Designing a minibinder for an AsnC family transcriptional regulator

The site on this target, an AsnC family transcriptional regulator from Pseudomonadota, poses a problem of mixed chemistry. Prolines, tyrosines and aliphatic side chains lie beside arginines, a lysine and a glutamate, on a surface built from both helices and loops. A binder has to cover the nonpolar parts without stranding the charged groups or leaving buried backbone without hydrogen-bond partners.

Target sequence: MEQNTDEVRRKRQPERDLDAMDRKLLGVLVEDATTSYAELGDRVGLSPPAAYERVKRLRRSGAIRRVAALIDPEAVGKTLLAFVHVDTTGWGKTPALLAIEQHPEVEEIHSVAGDTCMLLKVRTESTHALEGLLARLYDTPGVKATRSYVVLSTYLERPVQPGTTREWPTPAQNAREGSTGFNDRD

Starting design, a minibinder of 70 residues: SKELEDMLNKVYGNLPFPPDYDEEAEFERLLQQMRKHGFSDEVIEAVRQYWEENGDITADVIKKLYDQHQ

Computed backbone of the complex, before any changes:
């Protein structure tokens, strides 16, 4: 029995499951939420009332959490992206987790399975600012160690997409390095 | 009817998409668009009463209320 299964089932019970049209609407909205319901409906093959009523359900259910701007990190001077592994004592909502949340440079905090406890996504103004953040992490009770992966180049960063890969690739007769090489990063 | 469907397409097509979802604000915007696009005060009041009693409104219900108050 998986604990994640129970949590997912509870969160989805007050909502209808997403159908193909809902995913199509979300695909348009993830790219531009400033479109009109008339244009949204036209793109996906719905009348404006039908598009509005579907989007209303998606907002009411929490499938669309909120509409907000995406900020360019360069415009706010946060030109360095890094992923930081944090080894901690304890698990869950520890004082370490709560302290880490206070830093605006920290954009994501994940509890992970593997050889570390938490994975942070952080943006800082510089390597010197990253050093400062790491120093503050080490001063946080319960933090034992960190390992930082400074990003040299970002080739893709985008919001959650409503689509999924529908089929597995057909094995090539002679293995290719392209798509299998990318998958090897897992 | 086709005329009613055209009216509703204009009403819904002109609704905004605000950052936060607020049920009452969404409903009041819907009524404002209905007034702008030719729905009578009688129909608008029937829609308001339905919403107050049921907590929701759909285009299909608006069509029924429109037909009842012609």
């Amino acid at each position: 029995m998986e604990q994640n299964t129970d949590e997912v089932r509870r969160k989805r019970q007050p909502e209808r499951d997403l159908d193909a049209m809902d995913r199509k609407l979300l695909g348009v909205l993830v790219e531009d939420a400033t479109t009109s319901y008339a244009e949204l409906g036209d793109r996906v093959g719905l009348s404006p009332p039908a598009a509005y009523e579907r989007v209303k359900r998606l907002r009411r259910s929490g499938a669309i959490r909120r509409v907000a701007a995406l900020i360019d990190p360069e415009a706010v001077g946060k030109t360095l992206l890094a992923f930081v592994h944090v080894d901690t004592t304890g698990w869950g909502k520890t004082p370490a987790l709560l302290a880490i949340e206070q830093h605006p440079e920290v954009e994501e905090i994940h509890s992970v399975a593997g050889d570390t406890c938490m994975l942070l996504k952080v943006r800082t103004e510089s390597t010197h600012a990253l050093e400062g953040l790491l120093a503050r992490l080490y001063d946080t009770p319960g933090v034992k160690a960190t390992r930082s992966y400074v990003v040299l180049s970002t080739y893709l960063e985008r919001p959650v997409q409503p689509g999924t890969t529908r089929e597995w690739p057909t094995p090539a007769q002679n293995a290719r390095e392209g798509s299998t090489g990318f998958n090897d990063r897992d | 009817s086709k005329e009613l469907e055209d009216m509703l397409n204009k009403v819904y097509g002109n609704l905004p998409f605000p950052p936060d979802y607020d049920e009452e604000a969404e409903f009041e915007r819907l009524l404002q668009q209905m007034r702008k696009h030719g729905f009578s005060d009688e129909v608008i009041e029937a829609v308001r009463q339905y919403w107050e009693e049921n907590g929701d409104i759909t285009a299909d219900v608006i069509k029924k209320l429109y037909d009842q108050h012609q």

Every structure and binding effect described here is predicted by computer, and none is measured. Each trial makes one or more substitutions in the working design, the best binder so far, and is compared with it. Substitutions are always in the binder.

Trial 1. Phe17Lys replaces an aromatic ring in a binder loop, where it lies against the target's Leu29, Ala33, Tyr37, Val55, Arg59 and Val67. The substitution is predicted to diminish binding sharply. The model cannot place the variant with confidence, so its contacts are unknown. A positive charge is probably a poor fit for a largely nonpolar pocket bordered by an arginine. Phe17 stays.

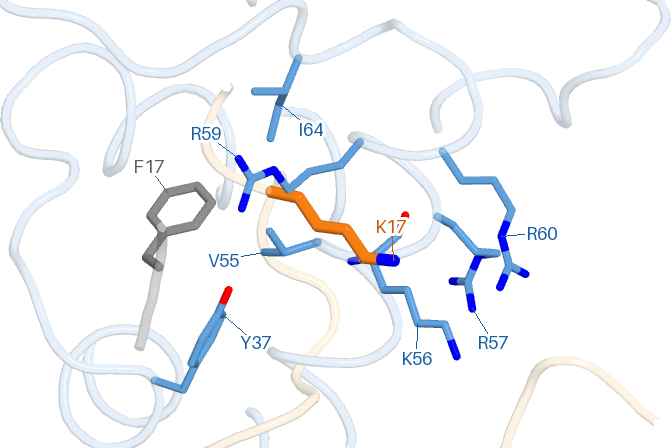
Phe17Lys near target Tyr37, Val55 and Arg59, with the variant laid onto the earlier design's pose, the old side chain in gray, the new one in orange and target residues in blue. Only one of the repeated predictions is pictured each time, with dashes for its possible hydrogen bonds; the discussion ignores those that don't recur across predictions.

Trial 2. Tyr12Phe removes the hydroxyl from a ring in the binder's first helix that rests on the target's Pro48, Pro49 and Tyr52. By the model, this variant is less likely to bind, and it is set aside. Phenylalanine touches the same target residues, so the contacts do not explain the loss. The hydroxyl may suit a partly exposed edge of the interface.

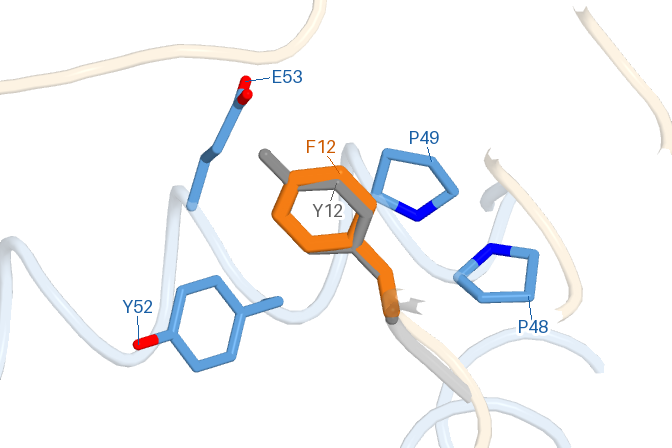
Tyr12Phe with target Pro48, Pro49, Tyr52 and Glu53.

Trial 3. Tyr21Phe makes the same chemical change in the binder loop, where the ring lies along the target's Lys56, Arg59 and Arg60. This is predicted to boost binding, and the variant becomes the working design. The ring keeps the same partners, leaving no obvious cause for the gain. Lysine and arginine have long hydrocarbon stems, and a plain ring may settle against them without the cost of stripping water from a hydroxyl.

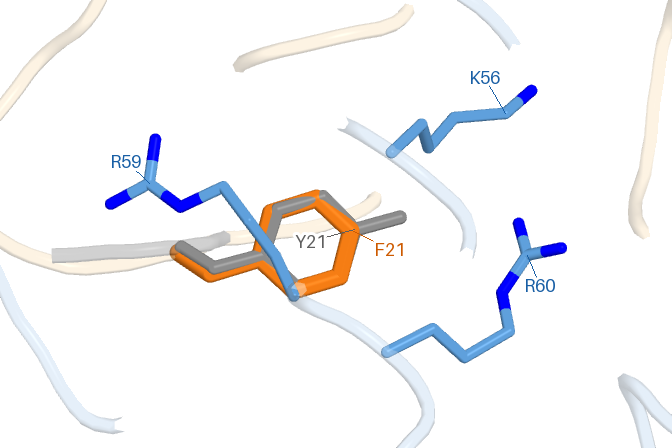
Tyr21Phe with target Lys56, Arg59 and Arg60, the old binder laid onto the new pose.

Trial 4. Phe17Trp/Asp20Gln/Asp56Ser enlarges the ring in the pocket around target Leu29 and Val67 and removes two acids. The binder's Asp20 only grazes target Arg59 and Arg66, while its Asp56 forms salt bridges with target Lys56 and Arg60. The model finds the variant far less likely to bind and gives it no reliable placement, so it is dropped. Crowding of the pocket and loss of the salt bridges are both plausible causes, which this trial cannot separate.

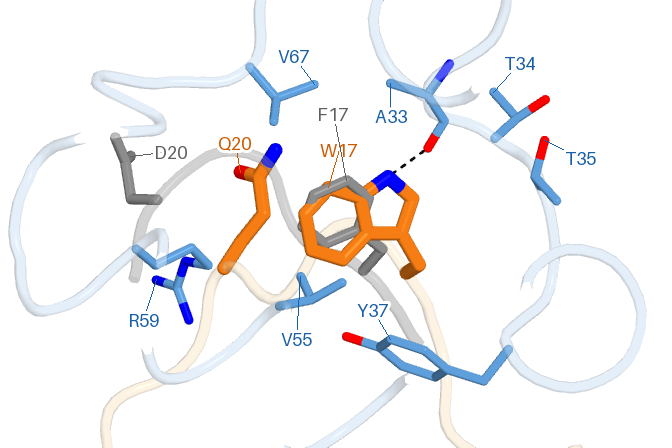
Phe17Trp and Asp20Gln with target Ala33, Tyr37, Val55, Arg59 and Val67.

Trial 5. Phe17Val puts a short, branched side chain in place of the ring that touches target Leu29, Ala33, Val55, Arg59 and Val67. It is predicted to diminish binding, and phenylalanine is retained. Val17 contacts target Leu29, Thr35 and Tyr37 and makes a backbone hydrogen bond with Thr35. The binder's Gly13 and Leu15 gain backbone bonds with target Ala38 and Tyr37, and its Phe21 reaches target Ile64. However, its Pro18 and Pro19 lose their bonds to target Arg59, and Pro19 also lets go of Val67. Valine seems too short to span the pocket, so the loop gains on one side at the expense of the other.

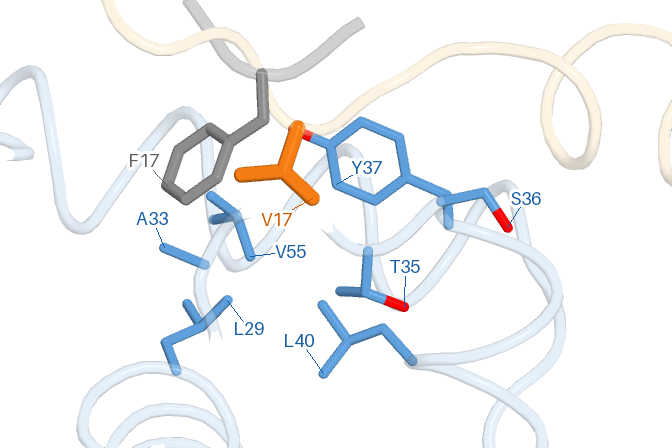
Phe17Val with target Leu29, Thr35, Ser36 and Tyr37.

Trial 6. Leu8Ala trims a side chain in the binder's first helix that only brushes target Pro49. The variant is much less likely to bind, by the model, and is discarded. No dependable complex emerges. So slight a contact hardly accounts for this, and leucine may instead brace the binder's own fold, holding the helix in position.

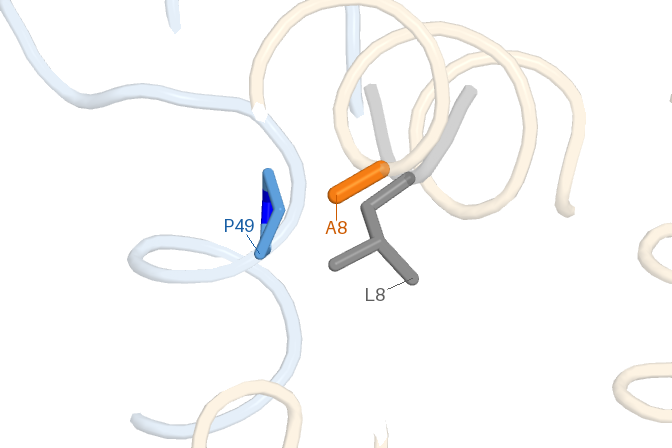
Leu8Ala with target Pro49.

Trial 7. Leu8Pro changes the same leucine, at the fringe of target Pro49, to a residue whose side chain closes back onto the backbone. This is predicted to diminish binding greatly, and the binder's placement is again uncertain. Like alanine, proline lacks leucine's reach, and it also cannot donate the backbone hydrogen bond that a helix needs. Leu8 remains.

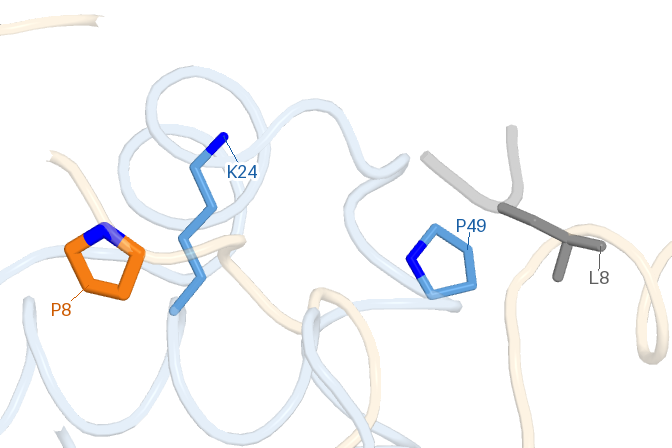
Leu8Pro with target Lys24 and Pro49, the variant laid onto the earlier design's pose.

Trial 8. Pro16Thr/Phe17Leu/Glu26Asp alters a loop proline that skims target Tyr37, the ring in the Leu29 pocket, and a glutamate in the binder's second helix that hydrogen-bonds to target Tyr52. Together they are predicted to boost binding, and all three enter the working design. Thr16 rests against target Ser36, Leu17 meets Leu29, Arg59 and Val67, and Asp26 only just reaches Tyr52. The binder's Gly13 and Leu15 gain backbone bonds with target Ala38 and Tyr37, as they did with Val17, but now its Pro18 and Pro19 keep their bonds too. The revised loop apparently fits both sides of the pocket at once, although no single substitution can take the credit.

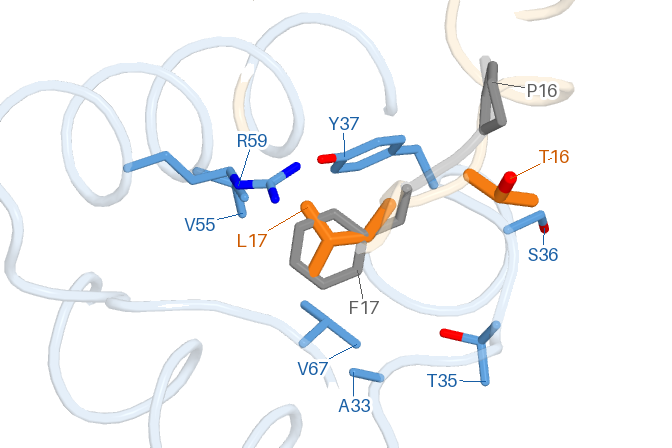
Phe17Leu and Pro16Thr with target Ser36, Tyr37, Arg59 and Val67.

Trial 9. Leu17Glu brings an acid to the position that contacts target Leu29, Arg59 and Val67. By the model, the variant is less likely to bind, so leucine stays. Glu17 forms salt bridges with target Lys56 and Arg59, hydrogen-bonds to Tyr37 and touches Val55, but it leaves Leu29 and Val67. The new polar contacts probably fail to repay the lost nonpolar packing and the cost of partly burying a charge.

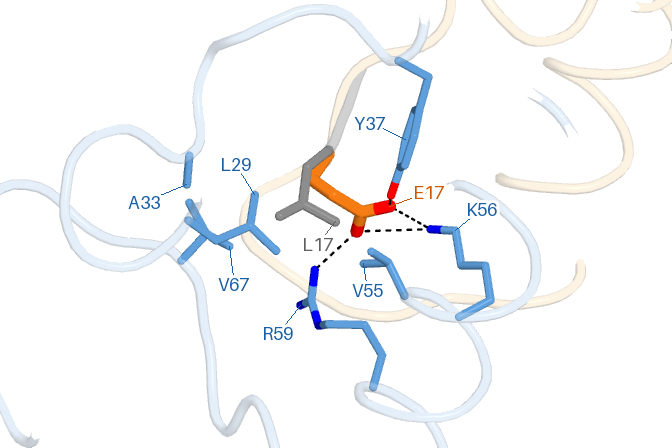
Leu17Glu with target Leu29, Tyr37, Lys56, Arg59 and Val67.

Trial 10. Gly13Leu/Leu15Ile/Phe21Met changes the glycine whose backbone bonds to target Ala38, the leucine that bonds to Tyr37 and lies against Tyr37 and Tyr52, and the ring beside Arg59 and Arg60. The combination is predicted to diminish binding severely and is not kept. It yields no trustworthy arrangement of the two proteins. Bulk at position 13 and branching next to the backbone at position 15 could each obstruct the close approach of the chains, and the missing ring may also contribute.

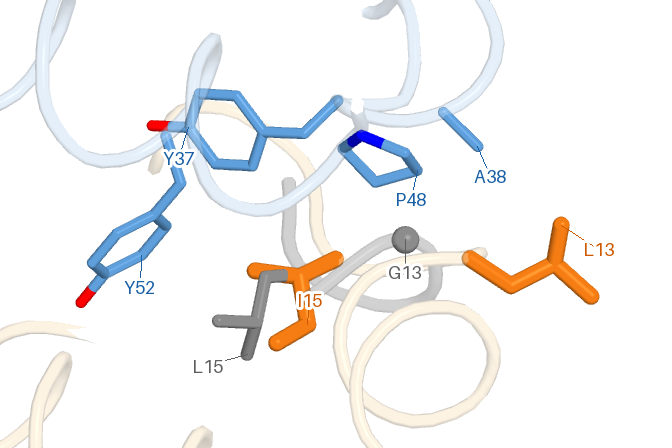
Leu15Ile and Gly13Leu with target Tyr37, Ala38, Pro48 and Tyr52.

Trial 11. Gly13Asp acts alone on the glycine at the end of the binder's first helix, whose backbone pairs with target Ala38. The model rates the variant far less likely to bind, and glycine is kept. Asp13 touches Ala38 and hydrogen-bonds to its backbone and to target Ser36. Yet the binder's Leu15 loses its backbone bond with target Tyr37, its Thr16 leaves Ser36, and its Pro19 loses the bond to Arg59. A side chain here appears to push the whole loop out of place, which would also fit the result with Leu13.

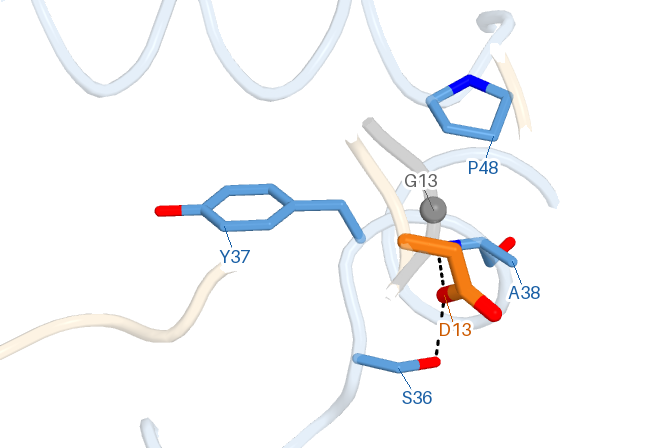
Gly13Asp with target Ser36, Tyr37, Ala38 and Pro48.

Trial 12. Leu8Ala/Tyr12Leu/Pro19Glu shortens the leucine near target Pro49, removes the ring on Pro48, Pro49 and Tyr52, and replaces the proline whose backbone bonds to Arg59 and Val67. A steep drop in binding is predicted, with no credible docking, and the working design stands. Leu8Ala was very damaging by itself in an earlier background, so little can be concluded about the other two substitutions.

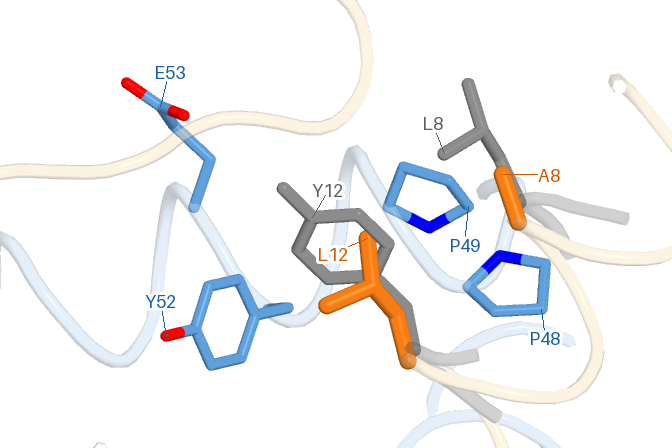
Tyr12Leu and Leu8Ala with target Pro48, Pro49, Tyr52 and Glu53.

Trial 13. Asp26Glu restores the longer acid where aspartate makes only a glancing contact with target Tyr52. Predicted binding is essentially unchanged, and Asp26 stays. Glu26 regains the hydrogen bond to Tyr52, while the binder's Leu17 trades target Arg59 for Tyr37 and Val55. That bond seems to add little, which suggests that the gain in trial 8 comes from positions 16 and 17, singly or together.

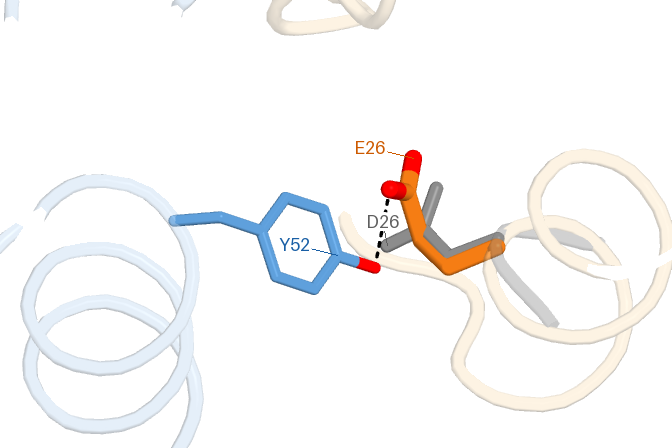
Asp26Glu with target Tyr52.

Trial 14. Leu15Tyr/Leu17Ala/Ala59Asp changes the leucine against target Tyr37 and Tyr52, the leucine in the Leu29 pocket, and an alanine in the binder's fourth helix that touches target Pro49 and hydrogen-bonds through its backbone to Glu53. This variant is much less likely to bind, by the model, and is abandoned. Tyr15 preserves the old contacts, but Ala17 reaches only target Arg59. The binder's Asp59 keeps Pro49 and loses Glu53, and its Ile57 and Thr58 release target Lys56 and Glu53, though its Asp26 gains a bond to Tyr52. An underfilled pocket and repulsion between Asp59 and Glu53 are both reasonable suspects.

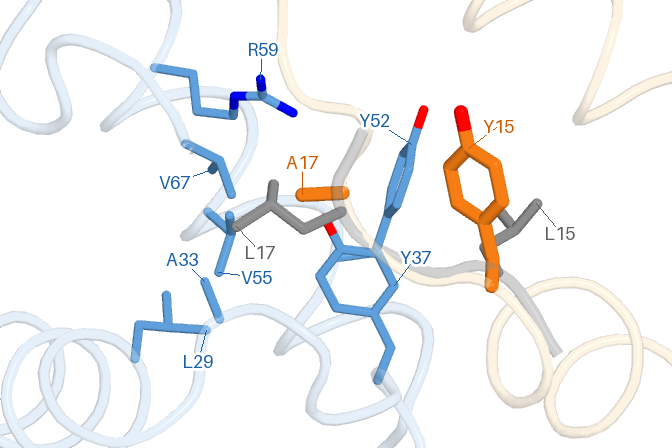
Leu15Tyr and Leu17Ala with target Leu29, Tyr37, Tyr52, Arg59 and Val67.

Trial 15. Leu17Asn/Pro19Lys/Asp20Val replaces the pocket leucine and two loop residues whose backbones bond to target Arg59, with Pro19 also bonding to Val67. The set is predicted to diminish binding heavily and is not carried forward. Asn17 hydrogen-bonds to target Tyr37 and the backbone of Ala33, but no longer meets Leu29 or Val67. Lys19 keeps the bond to Val67 and loses the one to Arg59, while Val20 keeps its own. Lost nonpolar packing, a looser loop and added positive charge near the target's arginines may all play a part.

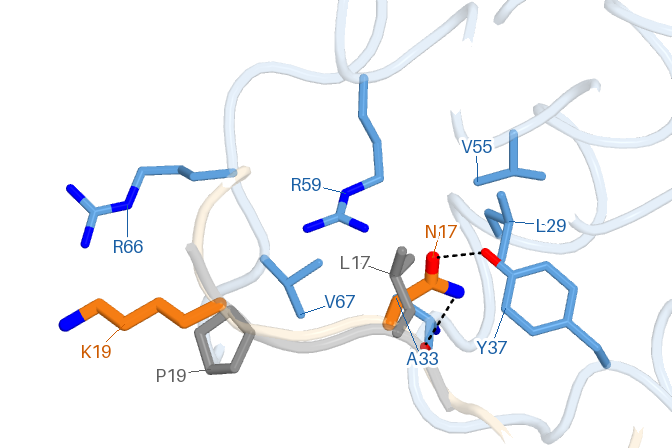
Leu17Asn and Pro19Lys with target Leu29, Ala33, Tyr37, Arg59 and Val67.

Trial 16. Tyr12Trp/Asp20Trp/Ile57Leu enlarges the ring on target Pro48, Pro49 and Tyr52, and changes residues whose backbones bond to target Arg59 and Lys56, respectively. By the model, the variant is less likely to bind, and it is passed over. Trp12 keeps the same partners, Trp20 leans on target Arg66 in place of the Arg59 bond, and Leu57 scarcely meets Lys56. The binder's Thr58 and Ala59 lose target Glu53, and its Leu17 shifts from Arg59 toward Tyr37 and Val55. The added bulk seems not to make up for the lost hydrogen bonds, though the blame cannot be assigned to one substitution.

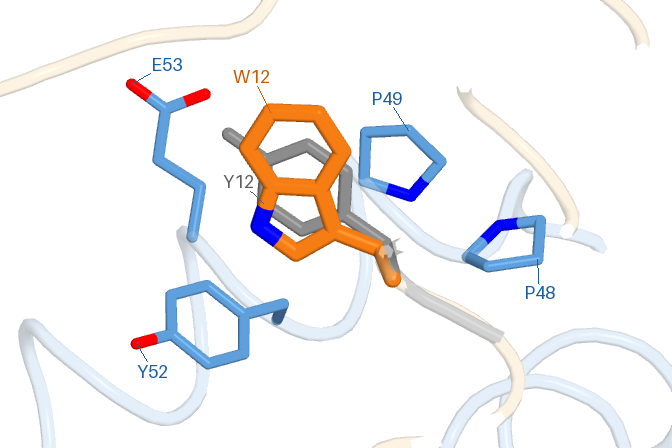
Tyr12Trp with target Pro48, Pro49, Tyr52 and Glu53.

The best design overall is the one from trial 8, carrying Pro16Thr/Phe17Leu/Tyr21Phe/Glu26Asp. By the model, it is far more likely to bind than the starting design, and its interface is predicted with confidence.

Final design: SKELEDMLNKVYGNLTLPPDFDEEADFERLLQQMRKHGFSDEVIEAVRQYWEENGDITADVIKKLYDQHQ

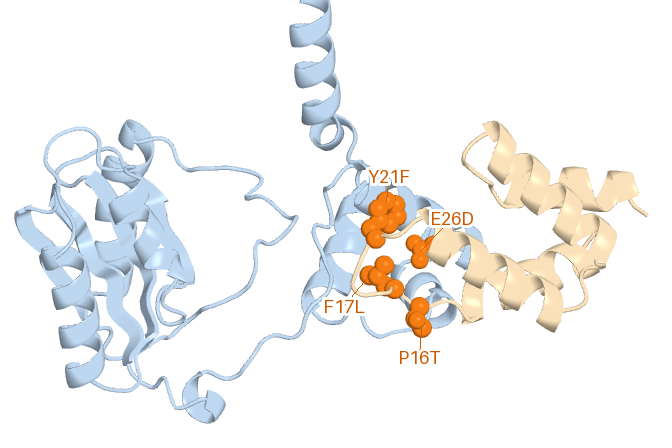
The whole final complex, with the target in pale blue, the binder in pale orange and the side chains that differ from the start as orange spheres.

For this target, the predictions favor a binder loop that lies close enough to hydrogen-bond through its backbone on both sides of a nonpolar pocket. On one side, the binder's Gly13 and Leu15 pair with target Ala38 and Tyr37, and position 13 does best with no side chain. On the other, the binder's Pro18, Pro19 and Asp20 hold target Arg59, with Pro19 also holding Val67. Between them, position 17 needs a nonpolar side chain long enough to reach target Leu29 and Val67, and leucine preceded by Thr16 is the best combination tried.

Around this loop, the predictions favor tyrosine at binder position 12 over the target's prolines, phenylalanine at 21 against its arginines, and leucine at 8, probably for structural support. The binder's Glu23 and Asp56 supply salt bridges to the target's Lys56 and Arg60 patch, and its small Ala59 sits by target Pro49 and Glu53, although none of these is tested alone. Either acid serves at position 26. The changes to avoid are a charged or short side chain at 17, added bulk at 13, alanine or proline at 8, and new side-chain contacts that come at the cost of the loop's backbone hydrogen bonds.